# Design review: a minibinder for a Saprospirales OmpA-like domain

The target is an OmpA-like domain-containing protein from Saprospirales, possibly one domain of a longer chain.

Target sequence: MRSLLTICSIFILPFSLSAQEEPVQDYYIFSIYFGGGSHYIDSEQEQELYKWLNGIPGVEHHQISVHSHTDDIGSKQYNAWLSQMRSESAIEKLMNHGINPDHISIEDFGELNPVYDNSTWEGKLKNRRVDIIVKPLAL

The starting binder, a helical design of 82 residues: DKYMEEKLEEAKEYIKENADIEDEDEQMESISKLTDIANDDVLFNMSLEQLEELYKYLKENSKNYFADAFLKELEELIKAKQ

The two are predicted to dock like this:
Amino acid sequence: MRSLLTICSIFILPFSLSAQEEPVQDYYIFSIYFGGGSHYIDSEQEQELYKWLNGIPGVEHHQISVHSHTDDIGSKQYNAWLSQMRSESAIEKLMNHGINPDHISIEDFGELNPVYDNSTWEGKLKNRRVDIIVKPLAL
Amino acid sequence: DKYMEEKLEEAKEYIKENADIEDEDEQMESISKLTDIANDDVLFNMSLEQLEELYKYLKENSKNYFADAFLKELEELIKAKQ
């Protein structure tokens, strides 16, 4: 069976317009760092986060992604839990600043998909992080 | 010196107070709290003997399934100071 529906739907519309006329978009990224095993956000980083958010006009209307990471020390189960707790801590700070949680998407990576090289101590320290990504407005 | 002994005793007291937690989420939280007491700066400045004491104490006094996250961090630091 050749699935004639696939042929007709694919050829014409989605690729010719949207792929060629992408607007210039600014992503804003803020990173929060943690001690090993910690999901606590200290007051200095909280203040820096709020200052950063205040610098984004209409930030409460943007979609926000929260990406959490750990280093590779400990079990995968513990690190999955830890990244989830780091995300929850960051989301609590965002909500306290007036961000609607319906505008937040979450990716808890645990020790998977590390940003930095876990074979070095410096890389492990830098992987103890949450990235807050403010996406451009759809309009 | 005296500060590091105080942090070591604080960590040991915390381990003792939380040694028999059975709930997995509470176990994971207790290991996370332990790392807040004995954070990277504290552990980096502990002597080899202090790190070895903390390692042994945790291993002997906790039934926490997730303690190996902290034990492995101690093992790496102990290796680095040898």

The target's site includes a glycine-rich loop from Gly35 to Tyr40, a loop around Ile73, a helix bearing Tyr78 and Trp81, and a patch around Trp121 and Arg128. All structures and binding effects here are computed, not measured. Each variant is built on the running best, initially the starting design, and substitutions are always in the binder.

## The Arg128 patch and the aromatic helix

The first substitution, Glu73 to Lys, replaces a residue that forms a salt bridge with the target's Arg128. The predicted consequence is a loss of binding. No reliable bound arrangement emerges, plausibly because two positive charges now face each other.

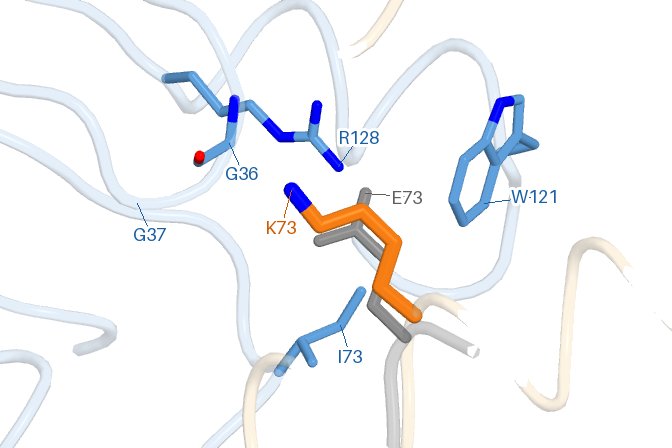
Glu73 to Lys, with the old side chain gray, the new one orange, and target residues including Trp121 and Arg128 blue. These views use one predicted model apiece and draw its polar contacts as dashes; the discussion ignores those that don't recur across predictions.

The next variant combines Leu8 to Phe, Glu24 to Lys and Met28 to Tyr. Leu8 has no lasting contact, Glu24 hydrogen-bonds to the target's Gln77, and Met28 rests against its Tyr78 and Trp81. The set is expected to lower affinity sharply. The complex becomes uncertain; a lost hydrogen bond or crowding by the rigid tyrosine could contribute.

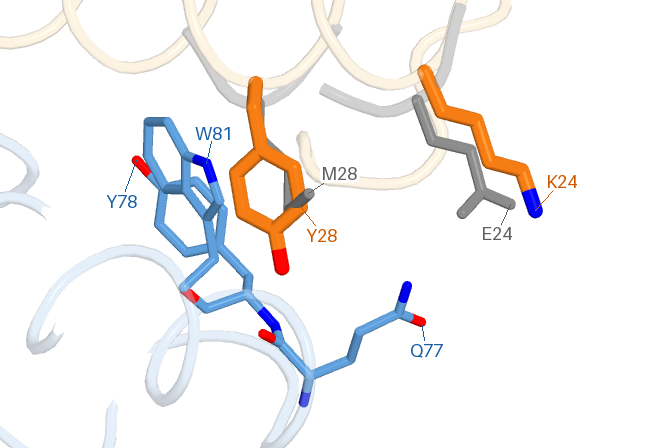
Met28 to Tyr and Glu24 to Lys, overlaid on the earlier pose beside target Gln77, Tyr78 and Trp81.

Asp68 to Leu, Lys72 to Ile and Glu76 to Trp alter helix 5. Asp68 makes no consistent contact, Lys72 grazes the target's Ile73 and Gly74, and Glu76 lies against its Trp121. The combination is predicted to be harmful. The binder's placement is unclear, so contacts cannot explain why these hydrophobic replacements fare worse.

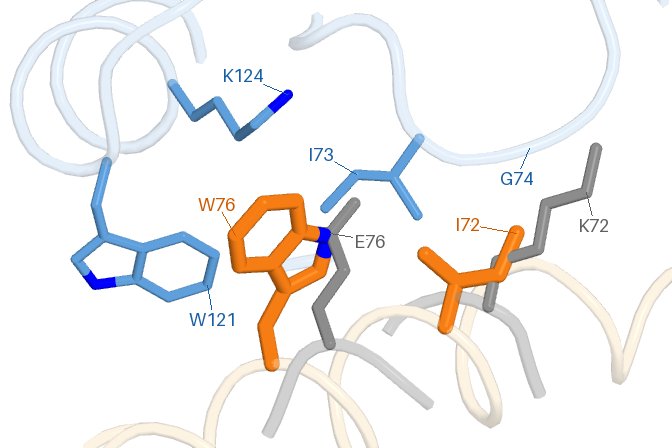
Glu76 to Trp and Lys72 to Ile near target Ile73, Gly74, Trp121 and Lys124.

Met28 to Gln changes only the residue lying against the target's Tyr78 and Trp81. It renders the modelled binder less sticky. No dependable pose results, and a polar amide probably suits these rings less well than methionine's flexible, nonpolar chain.

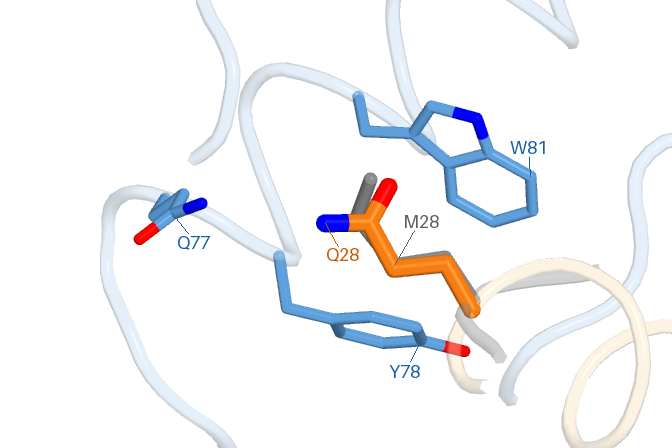
Met28 to Gln beside target Gln77, Tyr78 and Trp81.

## The glycine-rich loop

Ser32 to Tyr replaces a residue that hydrogen-bonds to the target's Gly37 backbone and touches its Trp81. The substitution greatly reduces predicted affinity. The binder has no convincing placement, suggesting that the space between loop and helix is too tight for a ring.

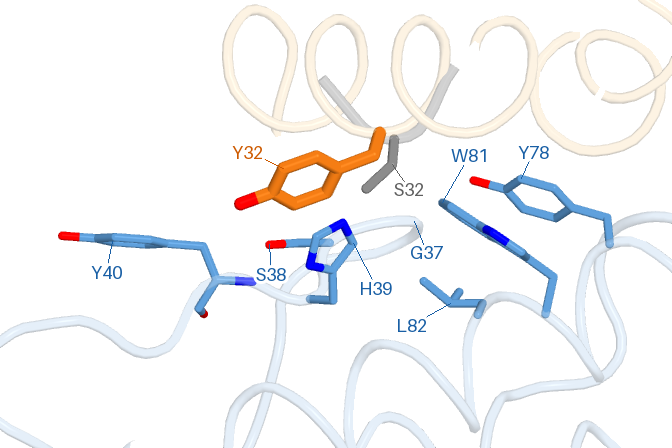
Ser32 to Tyr, overlaid on the earlier pose near target Gly37, His39, Tyr78 and Trp81.

Thr35 to Phe changes a residue that lies against the target's Gly36 and Gly37 and hydrogen-bonds to their backbone. The computed verdict is strongly beneficial, and this variant becomes the running best. Phe35 loses the hydrogen bonds but still covers both glycines. Glycine leaves the backbone exposed, so a flat ring can probably settle closely on it and bury more surface.

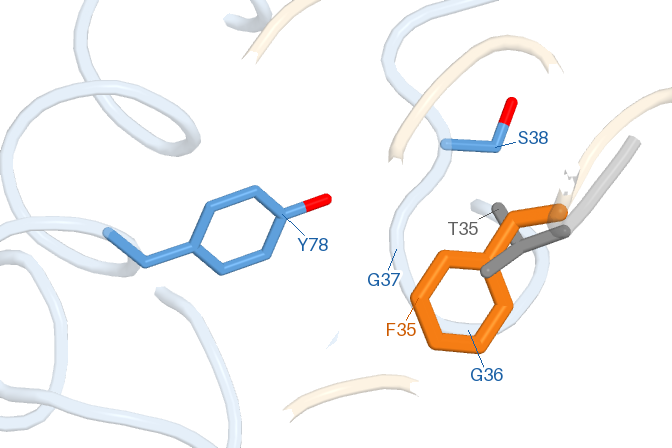
Thr35 to Phe beside target Gly36, Gly37, Ser38 and Tyr78.

## Across the loops and Tyr78

With Phe35 carried forward, a variant adds Asp36 to Gln, Phe66 to Gln and Glu73 to Trp. Asp36 hydrogen-bonds to the target's Ser38, Phe66 meets its Gln77 and Tyr78, and Glu73 pairs with its Arg128 while near its like-charged Asp71. The prediction is a large loss. Trp73 contacts the target's Ile73, Trp121 and Arg128, and binder Leu77 and Ala80 pick up contact with Trp121, but Gln36 disengages and Gln66 only skims the surface. The added packing apparently cannot repay the lost interactions.

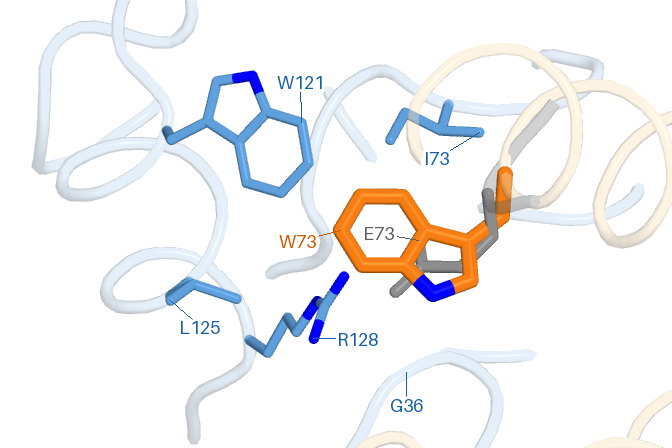
Glu73 to Trp among target Ile73, Trp121 and Arg128.

Met28 to Tyr, Phe35 to Thr and Ala69 to Leu come next. Met28 and Ala69 both touch the target's Tyr78, while Phe35 covers its glycines. Affinity is expected to fall steeply. The pose is unresolved; giving up Phe35 likely costs binding, and larger neighbours may also crowd Tyr78.

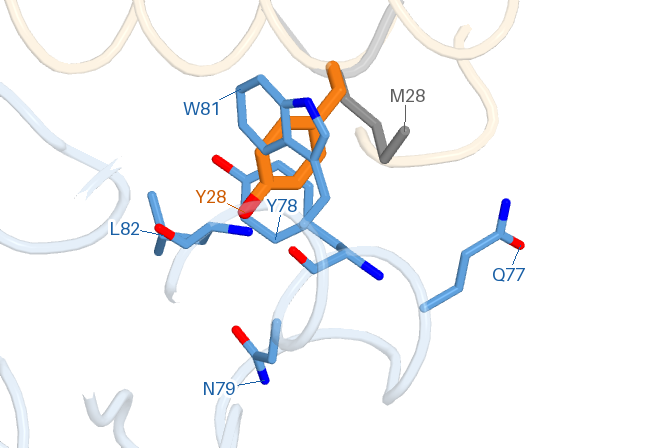
Met28 to Tyr, overlaid on the earlier pose near target Tyr78, Trp81 and Leu82.

Phe66 to Val, Ala69 to Thr and Glu73 to Gln alter two contacts with the target's Tyr78 and a salt bridge to its Arg128. Together they are predicted to be very harmful. Val66 loses steady contact, and Gln73 makes only a hydrogen bond to Arg128. Thr69 touches the target's Gly74 and Tyr78 and hydrogen-bonds to its Ser75 backbone, seemingly too little to offset the missing ring and charge.

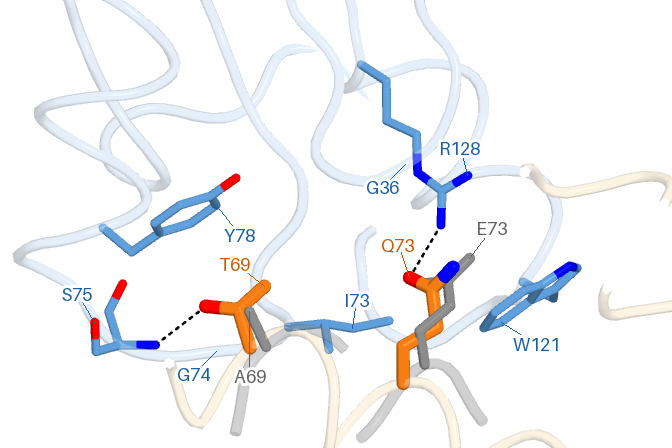
Ala69 to Thr and Glu73 to Gln near target Gly74, Ser75, Tyr78 and Arg128.

Another variant joins Phe35 to Thr, Asp40 to Asn and Lys72 to Thr. Phe35 and Asp40 engage the target's glycine-rich loop, Asp40 also pairs with its Arg128, and Lys72 brushes its Ile73. The modelled binder becomes far less sticky. Thr35 regains backbone hydrogen bonds and Thr72 settles against Ile73, but Asn40 scarcely reaches its partners. Losing the ring probably matters, perhaps compounded by the broken salt bridge.

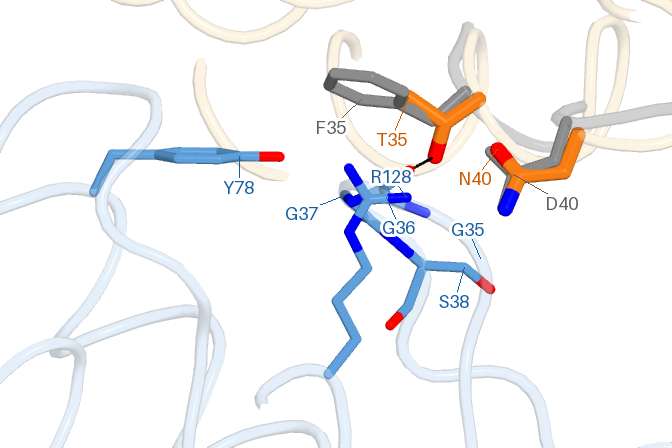
Phe35 to Thr and Asp40 to Asn beside target Gly35, Gly36, Gly37 and Arg128.

Glu24 to Asn, Ile31 to Lys and Asp36 to Thr replace residues contacting the target's Gln77, Tyr78 and Ser38, respectively. These substitutions severely reduce predicted affinity. No trustworthy complex emerges; a charge in place of nonpolar packing and disturbed hydrogen bonds are both possible causes.

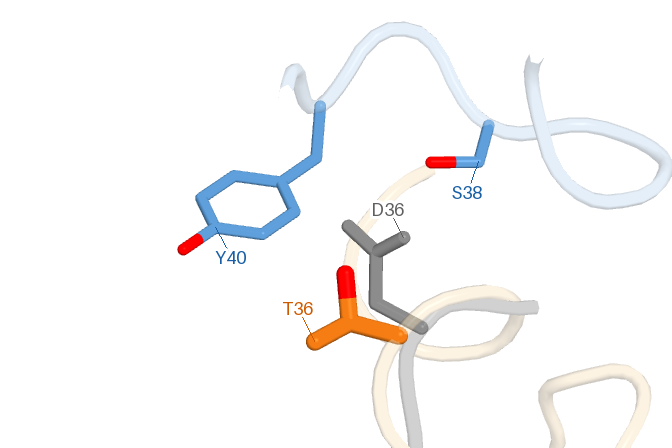
Asp36 to Thr, overlaid on the earlier pose beside target Ser38 and Tyr40.

Asp36 to Asn, Ala69 to Asn and Glu73 to Phe change partners of the target's Ser38, Tyr78 and Arg128. The computed verdict is strongly detrimental. Asn36 keeps its hydrogen bond, Asn69 adds one to the target's Ser75 backbone, and Phe73 lies against its Ile73, Trp121 and Arg128. The missing salt bridge is a plausible cause, though this variant does not isolate it.

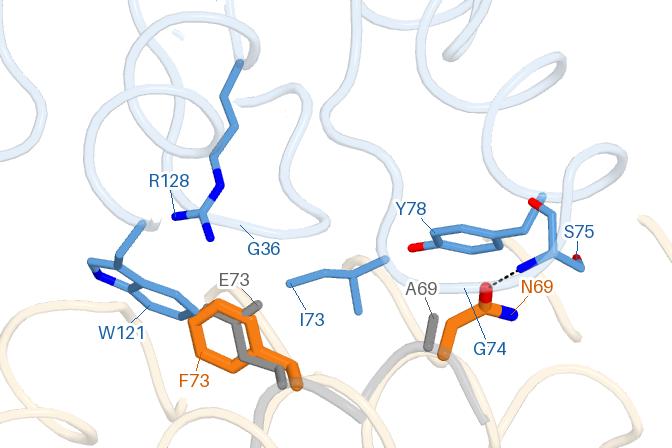
Glu73 to Phe and Ala69 to Asn near target Ile73, Ser75, Tyr78, Trp121 and Arg128.

Met28 to Tyr, Ser32 to Lys and Phe35 to Tyr enlarge the helix 2 residues facing the target's Tyr78, Trp81 and glycines. A large loss of binding is predicted. The placement is uncertain, possibly through crowding, and the effect of the added hydroxyl at binder position 35 cannot be separated from the rest.

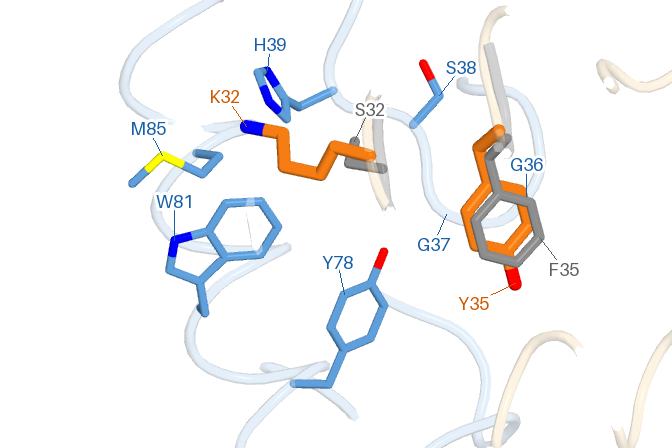
Phe35 to Tyr and Ser32 to Lys, overlaid on the earlier pose near target Gly36, Gly37 and Trp81.

Ala69 to Gly removes a methyl group that touches the target's Tyr78. This is expected to lower affinity greatly. Gly69 only grazes the target's Ile73 and Gly74, and binder Asp40 loses its packing against target Gly35. The methyl probably fills a small gap, and glycine may also loosen helix 5.

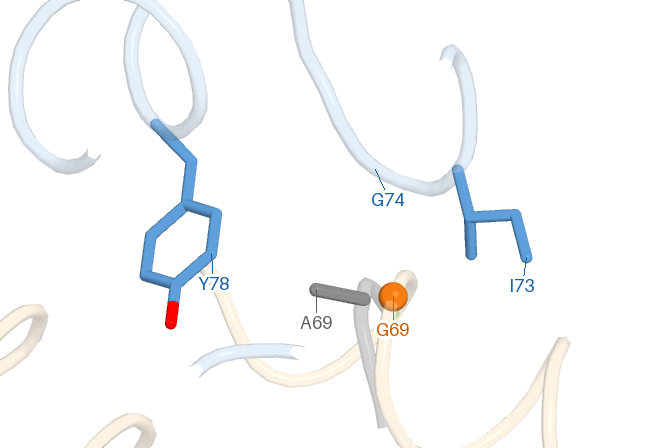
Ala69 to Gly beside target Ile73, Gly74 and Tyr78.

## The periphery and Trp121

Met4 to Val changes a helix 1 residue with no persistent target contact. It is predicted to be inconsequential and is not carried forward. Val4 also stays out of the interface, which likely explains the result.

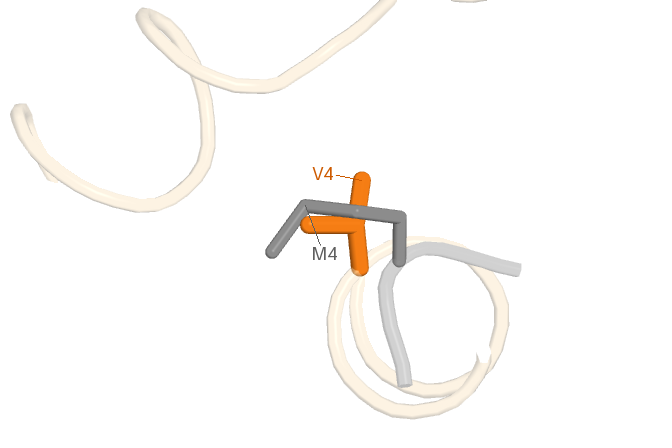
Met4 to Val, with no target residue close enough to draw.

Met4 to Val then appears with Asp25 to Glu and Ala80 to Ile. Asp25 brushes the target's Trp81, while the other two lack steady contacts. The modelled binder becomes stickier, and all three substitutions enter the running best. Glu25 remains marginal, but Ile80 and binder Leu77 now both rest against the target's Trp121. This nonpolar packing is the likeliest explanation, although Ile80 is not tested alone.

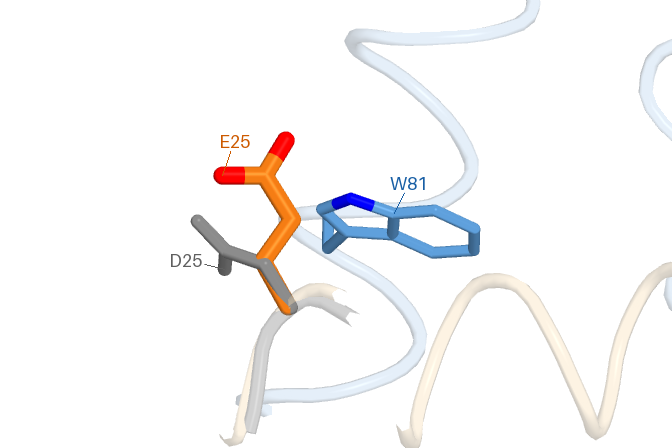
Asp25 to Glu beside target Trp81.

Asp1 to Glu, Asp40 to Glu and Ile80 to Arg follow. Asp1 has no stable contact, Asp40 links the target's glycine-rich loop and Arg128, and Ile80 touches its Trp121. The substitutions reduce predicted affinity. Glu40 and Arg80 keep the same partners, so the contacts do not explain the loss.

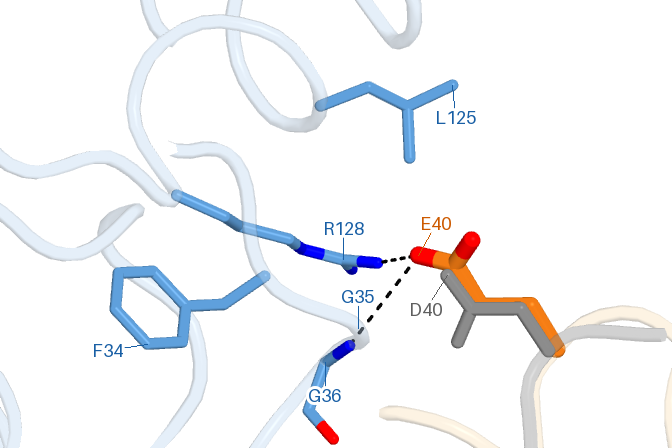
Asp40 to Glu near target Gly35, Gly36 and Arg128.

## The whole interface

The best design overall carries Met4 to Val, Asp25 to Glu, Thr35 to Phe and Ala80 to Ile. It is predicted to bind far better than the start, with a confidently modelled interface.

Final sequence: DKYVEEKLEEAKEYIKENADIEDEEEQMESISKLFDIANDDVLFNMSLEQLEELYKYLKENSKNYFADAFLKELEELIKIKQ

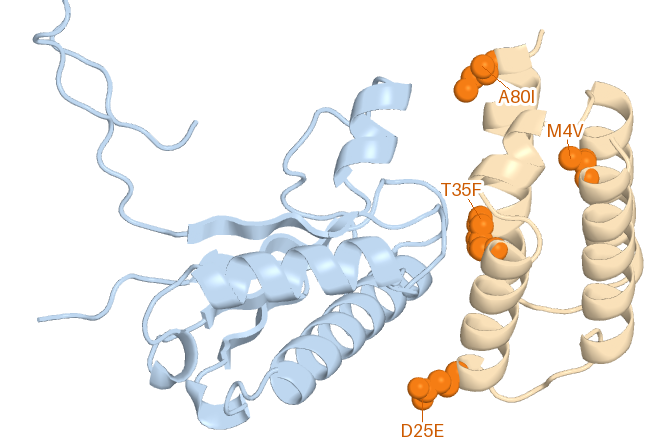
The final complex, with the target pale blue, the binder pale orange and side chains that differ from the start as orange spheres.

The predictions favor a binder that lays phenylalanine at position 35 over the target's Gly36 and Gly37. Single substitutions also support flexible, nonpolar Met28 and small Ser32 and Ala69 around the target's aromatic helix, and acidic Glu73 opposite its Arg128. Evidence from combined substitutions is less direct, but favors keeping binder Asp40 for its salt bridge, Ile31 and Phe66 against target Tyr78, Glu24 and Asp36 for hydrogen bonds, and a nonpolar residue such as Ile80 against target Trp121.

The predictions argue against bulk at binder position 32, a polar amide at 28, glycine at 69 and a positive charge at 73. Extra hydrogen bonds or packing do not rescue predicted binding in the variants that give up a salt bridge to the target's Arg128.